Mutants of a minibinder against a structural protein

The target is a structural protein, and the sequence shown may be only one domain of it.
Target sequence: MTNTRLAEVYDGFLGKISDYTLLSNTITDMDINEELFSYFKSARAKFFKCRQSLKTVILVDEENEEYDSFEVELTDYEIEILVSLMLVEYTKPFLMSTEVIKQSLSDKDFKIYSQANQLRELRLLAKELKKEANKMISTYTYQKLDKENYK
Starting binder sequence: QKSSSSAAFLFRRQLRHLAQVLLFIFKNNEDMKKIVKAFLEYVASRPPGKEVSEEDLEKFAKSVSDSSDPESLEIFVRIVKAFIEQFEKQLQ

Co-folded model of the target and the binder:
Amino acid sequence: MTNTRLAEVYDGFLGKISDYTLLSNTITDMDINEELFSYFKSARAKFFKCRQSLKTVILVDEENEEYDSFEVELTDYEIEILVSLMLVEYTKPFLMSTEVIKQSLSDKDFKIYSQANQLRELRLLAKELKKEANKMISTYTYQKLDKENYK
Amino acid sequence: QKSSSSAAFLFRRQLRHLAQVLLFIFKNNEDMKKIVKAFLEYVASRPPGKEVSEEDLEKFAKSVSDSSDPESLEIFVRIVKAFIEQFEKQLQ
Repeated sequence: MTNTRLAEVYDGFLGKISDYTLLSNTITDMDINEELFSYFKSARAKFFKCRQSLKTVILVDEENEEYDSFEVELTDYEIEILVSLMLVEYTKPFLMSTEVIKQSLSDKDFKIYSQANQLRELRLLAKELKKEANKMISTYTYQKLDKENYK
Repeated sequence: QKSSSSAAFLFRRQLRHLAQVLLFIFKNNEDMKKIVKAFLEYVASRPPGKEVSEEDLEKFAKSVSDSSDPESLEIFVRIVKAFIEQFEKQLQ
């Protein structure tokens, strides 16, 4: 078995973003690795109940290319939790932006009122993503508790 | 230096996210989308580590005023100015 590559978490995250039309086409610019790592660091910090180490190290592949790796093989569920937490972190700057936009728009902006539903949809998506991530962490924790209570 | 570099990086990332939200909200408004895309090019052309001040925003607005819908440009400038002010408050 091979240790999980950080890129596997990134691929899961980028795949989820492409599935959400409200969030798509936002990361492809410069500094993509720095931005992804920023979300990962915050996600890792929030998954403090993970039963495996989430520490990453830099390794070298057979082609002499550096890559980031976990020190263990993560389960699919642990990877999905990290992906879900990265999605939550990704939505936070969008939520801040919606507040700035709301404060800047007057009732006279008739065109803007017709687009207010899209602001609401973005907030609802962010709330749903956070709720889902928390549910996954709770389920993960419950599975550990069941094992400890086996005997 | 290091802290101002980090703040400038955060500023530009959050400004990019604001622009993406504007593109989404105004997806059916070609006048606004044109302004937002022009602004993203302006920001990308700036040296790394440089924030966009209110003065820089005014210069940008003047540079595109002849080719932009005046009402859309006014709304855009108001939004970005509010963003700059909000960002500066959070640093304090």
Every structure and every binding effect described here was computed; none was measured in a laboratory.

1. The first mutant carried R13Y, Q14M and Q20L, all on the binder's helix 1. It is predicted to leave binding about unchanged, so the starting design remained the running best. R13 had lain against the target's E35 and hydrogen-bonded to S38. Y13 kept E35, added Y39 and P93, and hydrogen-bonded to Y39. M14 touched P93 and M96, where Q14 had made only loose contact with M96 and S97. L20 exchanged Q20's contact with F94 for one with T26, and the binder's F9 lost D31. The new aromatic contacts may simply have offset the lost ones.

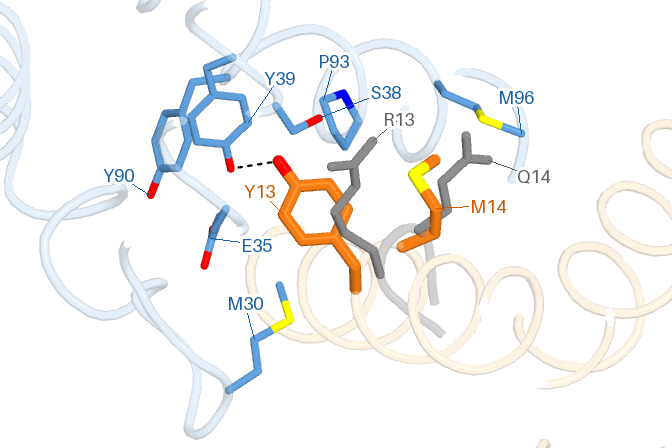
Close-up of R13Y and Q14M near target residues E35, S38, Y39, P93 and M96, with the old side chains gray, the new ones orange and the target's residues blue. In every panel, a dashed line is a polar contact in that particular model; the discussion ignores those that don't recur across predictions.

2. The second mutant combined L18Y, L22Y and F26S on helix 1. It is predicted to weaken binding, and the running best stayed as it was. In that design, L18 sat against the target's S97 and I101, with its backbone hydrogen-bonded to S97. L22 also touched I101, and F26 touched I112. The model could not place this mutant reliably, so its new contacts are unknown. One possible reason is size: two tyrosines are much bulkier than the leucines they replaced beside I101.

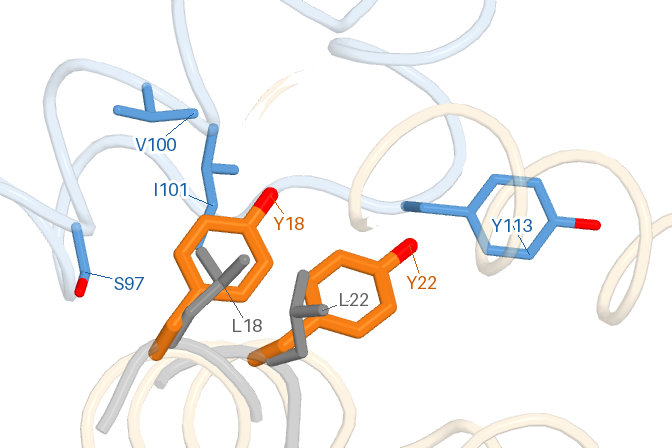
Close-up of L18Y and L22Y near target residues S97, V100, I101 and Y113.

3. Next came L18E, F24Y and F26L on helix 1, with F83L on helix 4. This mutant is predicted to weaken binding by a large margin, and it was not carried forward. L18 had its nonpolar contact with I101, F24 lay against the target's L22 and Q118, F26 met I112, and F83 was only loosely near V100. Again no dependable placement was obtained. L18E probably hurt, since it puts a negative charge where a nonpolar side chain had met I101, but the other three substitutions cannot be cleared or blamed.

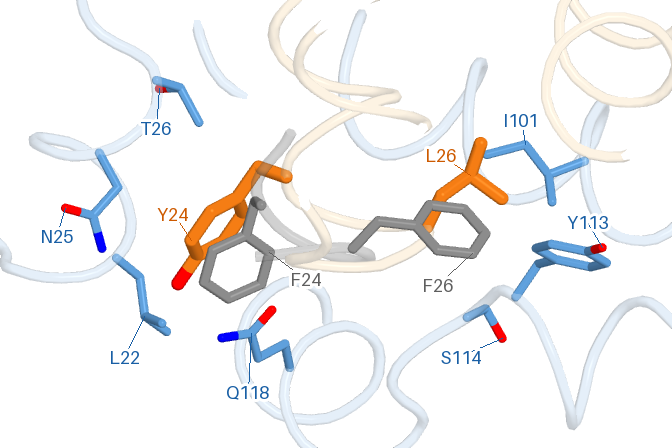
Close-up of F24Y and F26L near target residues L22, I101, Y113, S114 and Q118.

4. This mutant held F24S on helix 1 and I79Y and Q86S on helix 4. It is predicted to weaken binding, so the starting design was still the running best. F24 had covered L22 and Q118 of the target, I79 had touched I101 and S104, and Q86 had sat loosely by V100 and Q103. The mutant's own interface could not be modelled with confidence. Serine is far smaller than phenylalanine and has no ring, so lost contact at position 24 is a plausible contributor.

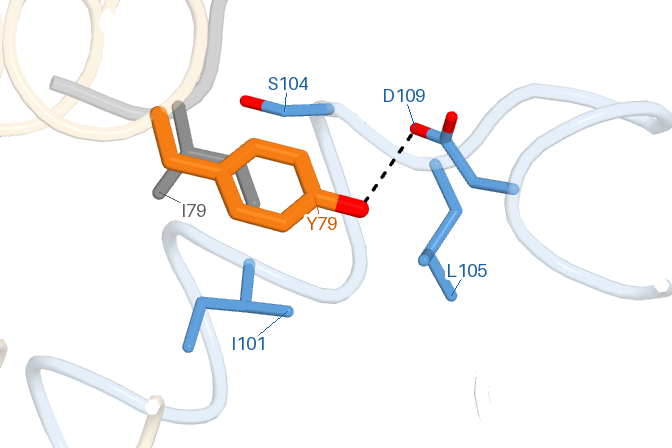
Close-up of I79Y near target residues I101, S104, L105 and D109.

5. Here R13F and V21T on helix 1 were joined by A82N on helix 4. The mutant is predicted to strengthen binding, and it became the running best. F13 gave up R13's hydrogen bond to S38 but touched E35, Y39 and P93. T21 kept V21's contacts with S97 and I101 and lost F94. A82 had made only loose contact with V100 and S104; N82 hydrogen-bonded to the backbone of V100 and to S104. The binder's Q86 also gained a hydrogen bond to Q103. Asparagine's polar side chain, which alanine lacks, may account for part of the gain.

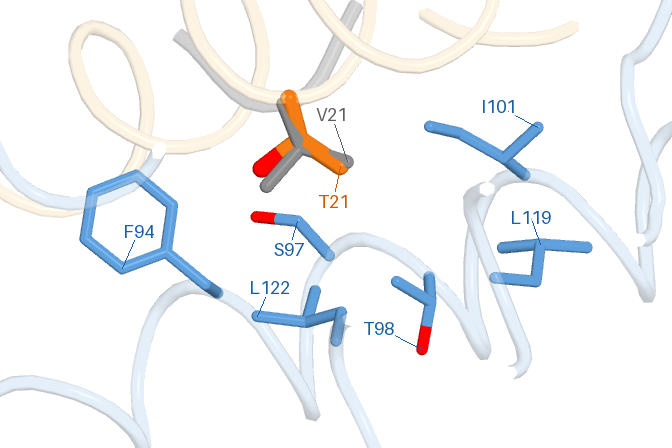
Close-up of V21T near target residues F94, S97, T98 and I101.

6. Q14L on helix 1, K27M and N29V in the loop after it, and I79L on helix 4 were then made together. The result is predicted to weaken binding greatly, and the running best did not change. Q14 had touched M96, K27 had lain along Q118, N29 had been loosely near Y113, and I79 had met I101 and S104. No trustworthy placement was available for the new side chains. Leucine and isoleucine are alike in size and polarity, so the contacts do not explain so large a loss.

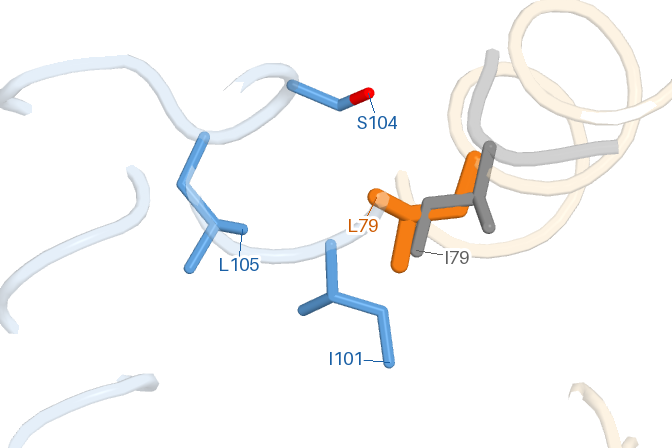
Close-up of I79L near target residues I101, S104 and L105.

7. The next mutant had F13Y, F24A and F26R on helix 1 and N28G in the loop. It is predicted to weaken binding by a wide margin and was set aside. Before the change, F13 touched E35, Y39 and P93; F24 touched L22 and Q118; F26 touched Y113 and S114; and N28 touched Q115. The model gave no clear picture afterwards. F24A and F26R together removed two aromatic rings from the interface, which probably mattered, although no single substitution can be held responsible.

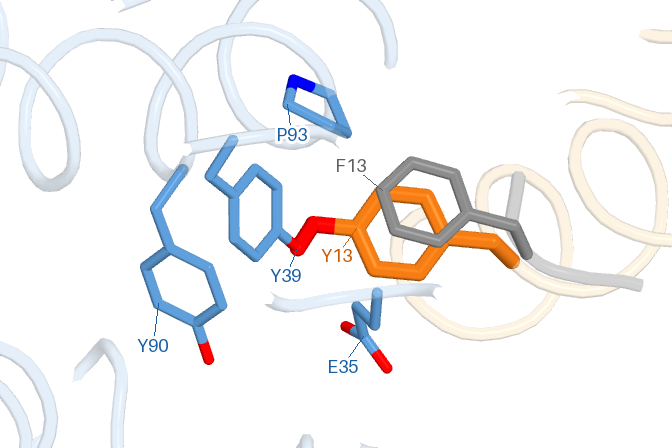
Close-up of F13Y near target residues E35, Y39, Y90 and P93.

8. Four helix 1 substitutions followed: F9K, Q20L, L22M and F24Y. Together they are predicted to strengthen binding, and this mutant became the running best. F9 had touched E34, while K9 formed a salt bridge with it. L20 settled on T26, and M22 kept L22's contact with I101. Y24 held F24's contacts with L22 and Q118, reached L122, and hydrogen-bonded to Q118 and E121. L18 also gained contact with V100. The pairing of lysine's positive charge with E34 is a likely contributor. F24Y had also appeared in mutant 3, so its effect may depend on its companions.

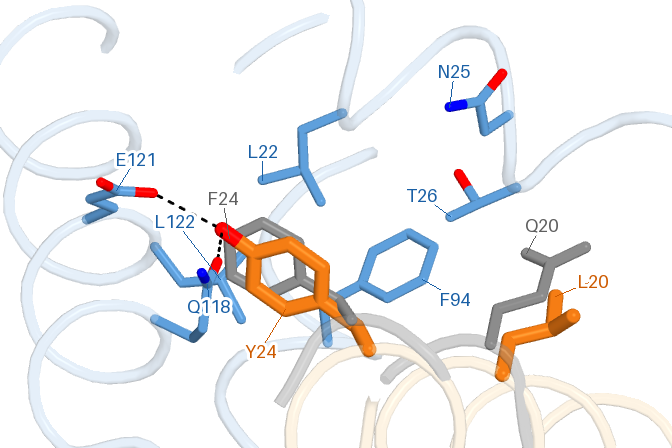
Close-up of F24Y and Q20L near target residues L22, T26, F94, Q118, E121 and L122.

9. The next set was K27Q in the loop and S72V, R78K and E85R on helix 4. It is predicted to strengthen binding, and the running best moved to this mutant. Q27 kept K27's contact with Q118. V72 touched Y113, where S72 had touched nothing steadily. R78 had formed a salt bridge with D109 and a hydrogen bond to the backbone of S104, but K78 stayed only loosely near both. Position 85 had no steady target contact before or after. Valine's nonpolar contact with Y113 may have helped outweigh the loss at position 78.

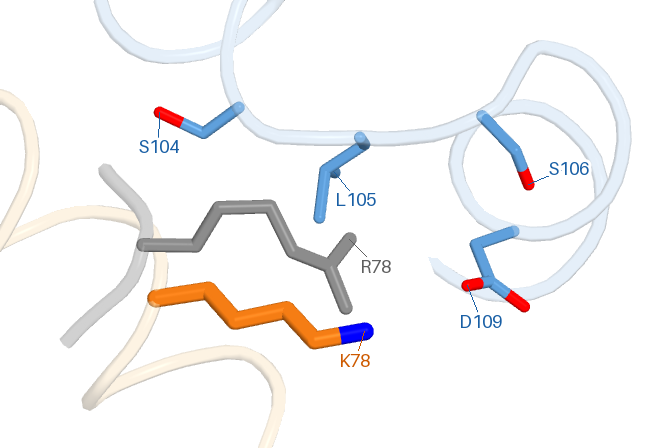
Close-up of R78K near target residues S104, L105 and D109.

10. L18M and I25K on helix 1, G49L in a loop and E71P on helix 4 were combined next. This mutant is predicted to weaken binding greatly, and the running best was kept. L18 had covered S97, V100 and I101. I25 had touched F110 and S114 and shared a backbone hydrogen bond with Q115. The backbone of G49 had bonded to D29, and E71 to Y113. The new interface could not be modelled reliably. I25K may have been costly because it puts a positive charge where a nonpolar side chain had met F110.

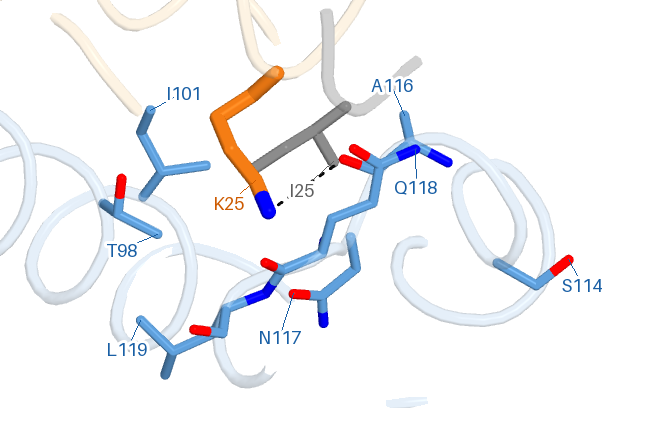
Close-up of I25K near target residues I101, S114, Q118 and L119.

11. This mutant joined F26E on helix 1, Q27M in the loop and E71S on helix 4. It is predicted to weaken binding by a large amount and was not carried forward. F26 had touched I101, Y113 and S114; E26 had only a hydrogen bond to Q115. M27 lost Q27's contact with Q118, and S71 lost E71's hydrogen bond to Y113. Farther along helix 1, K9 lost its contact with D29, and R12 lost its salt bridge with D29 and its hydrogen bond to the backbone of I27. Replacing a nonpolar ring with a charged side chain beside I101 probably contributed.

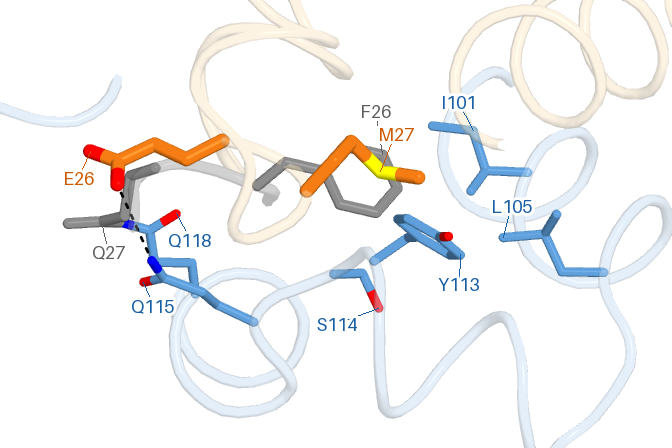
Close-up of F26E and Q27M near target residues I101, Y113, S114, Q115 and Q118.

12. R16E, L18Y and Y24H on helix 1 were tried with P48A in a loop. The mutant is predicted to weaken binding greatly, leaving the running best in place. R16 had formed a salt bridge with E35 and a hydrogen bond to the backbone of L22; E16 kept neither, bonding to T28 instead. Y18 still touched S97, V100 and I101 but lost the backbone hydrogen bond to S97. H24 hydrogen-bonded to Q118 but no longer to E121, and A48 lost a loose contact with D29. R12 again lost D29 and I27. Glutamate near the like-charged E35 is a probable source of trouble.

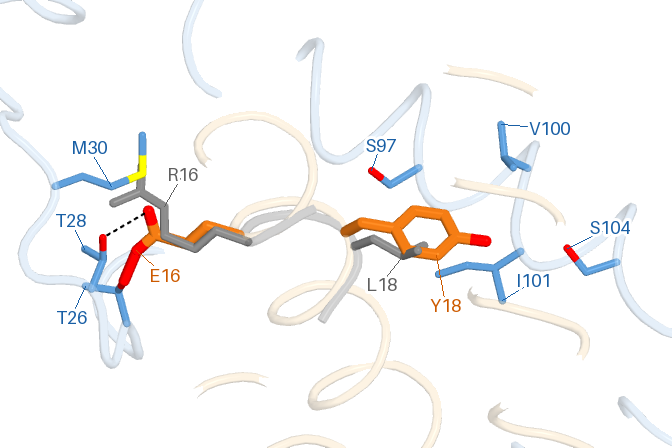
Close-up of R16E and L18Y near target residues T28, M30, S97, V100 and I101.

13. F13Q, Y24R and F26N on helix 1 were made with L40K on helix 2. Binding is predicted to be much weaker, so this mutant was dropped. F13 had touched M30, E35, Y39 and P93, but Q13 was only loosely near E35. R24 lost Y24's hydrogen bond to E121 and most of its contact with Q118. N26 kept Y113, now with a hydrogen bond, but lost I101 and S114. K40 moved from the edge of I27 to S24. The loss of three aromatic rings at once is a reasonable explanation.

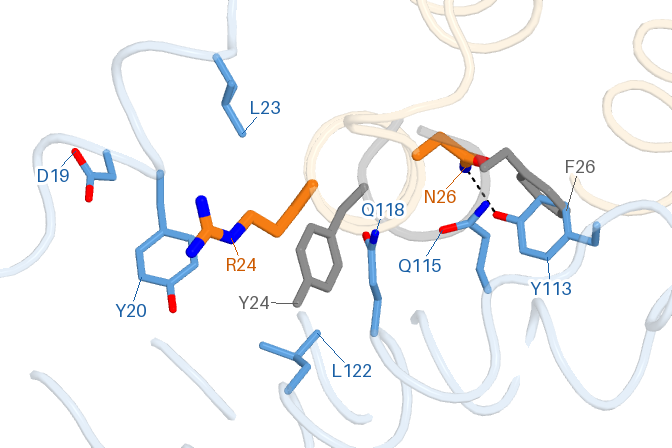
Close-up of F26N and Y24R near target residues Y113, Q115, Q118 and L122.

14. The following mutant had R12Q, L20N and I25L on helix 1 and N29S in the loop. It is predicted to weaken binding by a large margin, and the running best held. Q12 lost R12's salt bridge with D29 and its hydrogen bond to the backbone of I27. N20 exchanged L22 and F94 for T26. L25 touched I101, Q118 and L119 but gave up F110, S114 and the backbone hydrogen bond with Q115. S29 lost a loose contact with Y113. Removing the positive charge that had faced D29 may explain part of the loss.

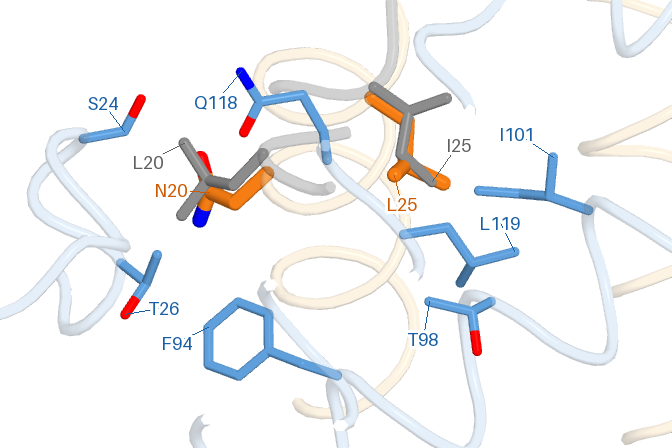
Close-up of I25L and L20N near target residues T26, F94, I101, Q118 and L119.

15. R12Y, H17Y and I25V on helix 1 were combined with V43A on helix 2. This mutant is predicted to weaken binding, and the running best was unchanged. Y17 kept H17's contacts with P93 and F94, added Y90, and hydrogen-bonded to E35 and Y39. Y12, however, had no steady target contact. V25 kept the backbone hydrogen bond with Q115 but lost F110 and S114, and A43 lost V43's contact with I27. As with R12Q, the missing positive charge opposite D29 is a likely factor, and the gains at position 17 did not make up the difference.

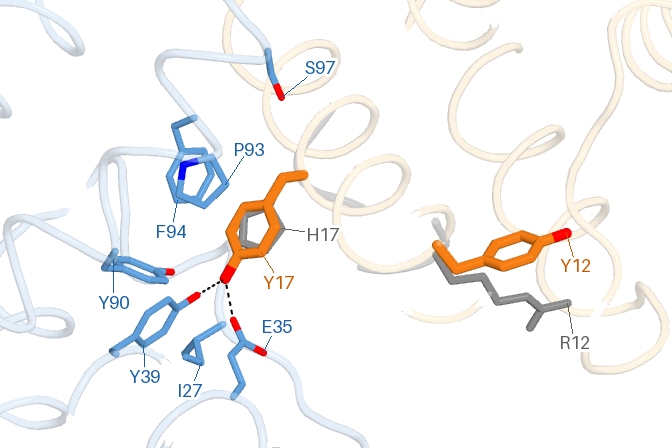
Close-up of H17Y and R12Y near target residues I27, E35, Y39, Y90, P93 and F94.

The best design overall was mutant 9, which is predicted to bind far more strongly than the starting design.
Final binder sequence: QKSSSSAAKLFRFQLRHLALTMLYIFQNNEDMKKIVKAFLEYVASRPPGKEVSEEDLEKFAKSVSDSSDPEVLEIFVKIVKNFIRQFEKQLQ

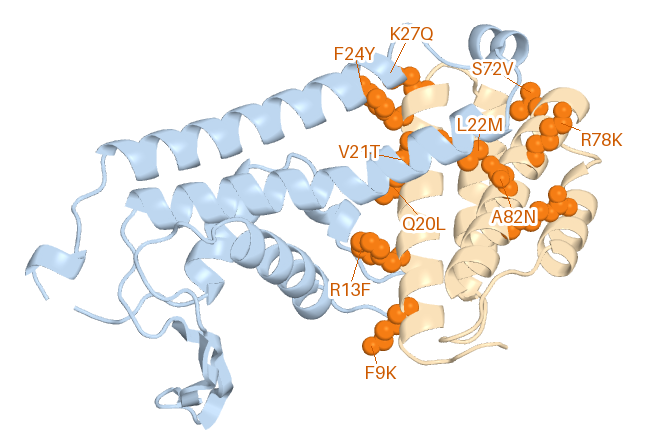
The whole final complex, with the target in pale blue, the binder in pale orange and the side chains that differ from the start shown as orange spheres.

What this target wants from a binder, as far as the predictions go, is a helix 1 that is nonpolar in its middle and positively charged along one edge. Substitutions were always made in groups, so each lesson is a tendency, not a proven single effect.

The predictions favor leucine at position 18, against S97, V100 and I101, and isoleucine at 25, against F110 and S114. Every group that changed either one lost. Phenylalanine is favored at 26, by I101 and Y113: serine, leucine, arginine, glutamate and asparagine all appeared there in weaker mutants. Position 13 suits phenylalanine, beside Y39 and P93. Position 24 seems to suit tyrosine, which can reach Q118 and E121, though F24Y also appeared in one losing group.

Positive side chains are favored at 9, 12 and 16, facing the target's E34, D29 and E35. On helix 4, isoleucine at 79 meets I101, S104 and L105, N82 bonds to V100 and S104, and E71 bonds to Y113.

The predictions advise against an acidic residue at 16, charge at 18, 25 or 26, and loss of the arginine at 12. Methionine at 27 appeared only in losing groups, while glutamine there kept its contact with Q118. Whether any of these designs truly binds remains unknown.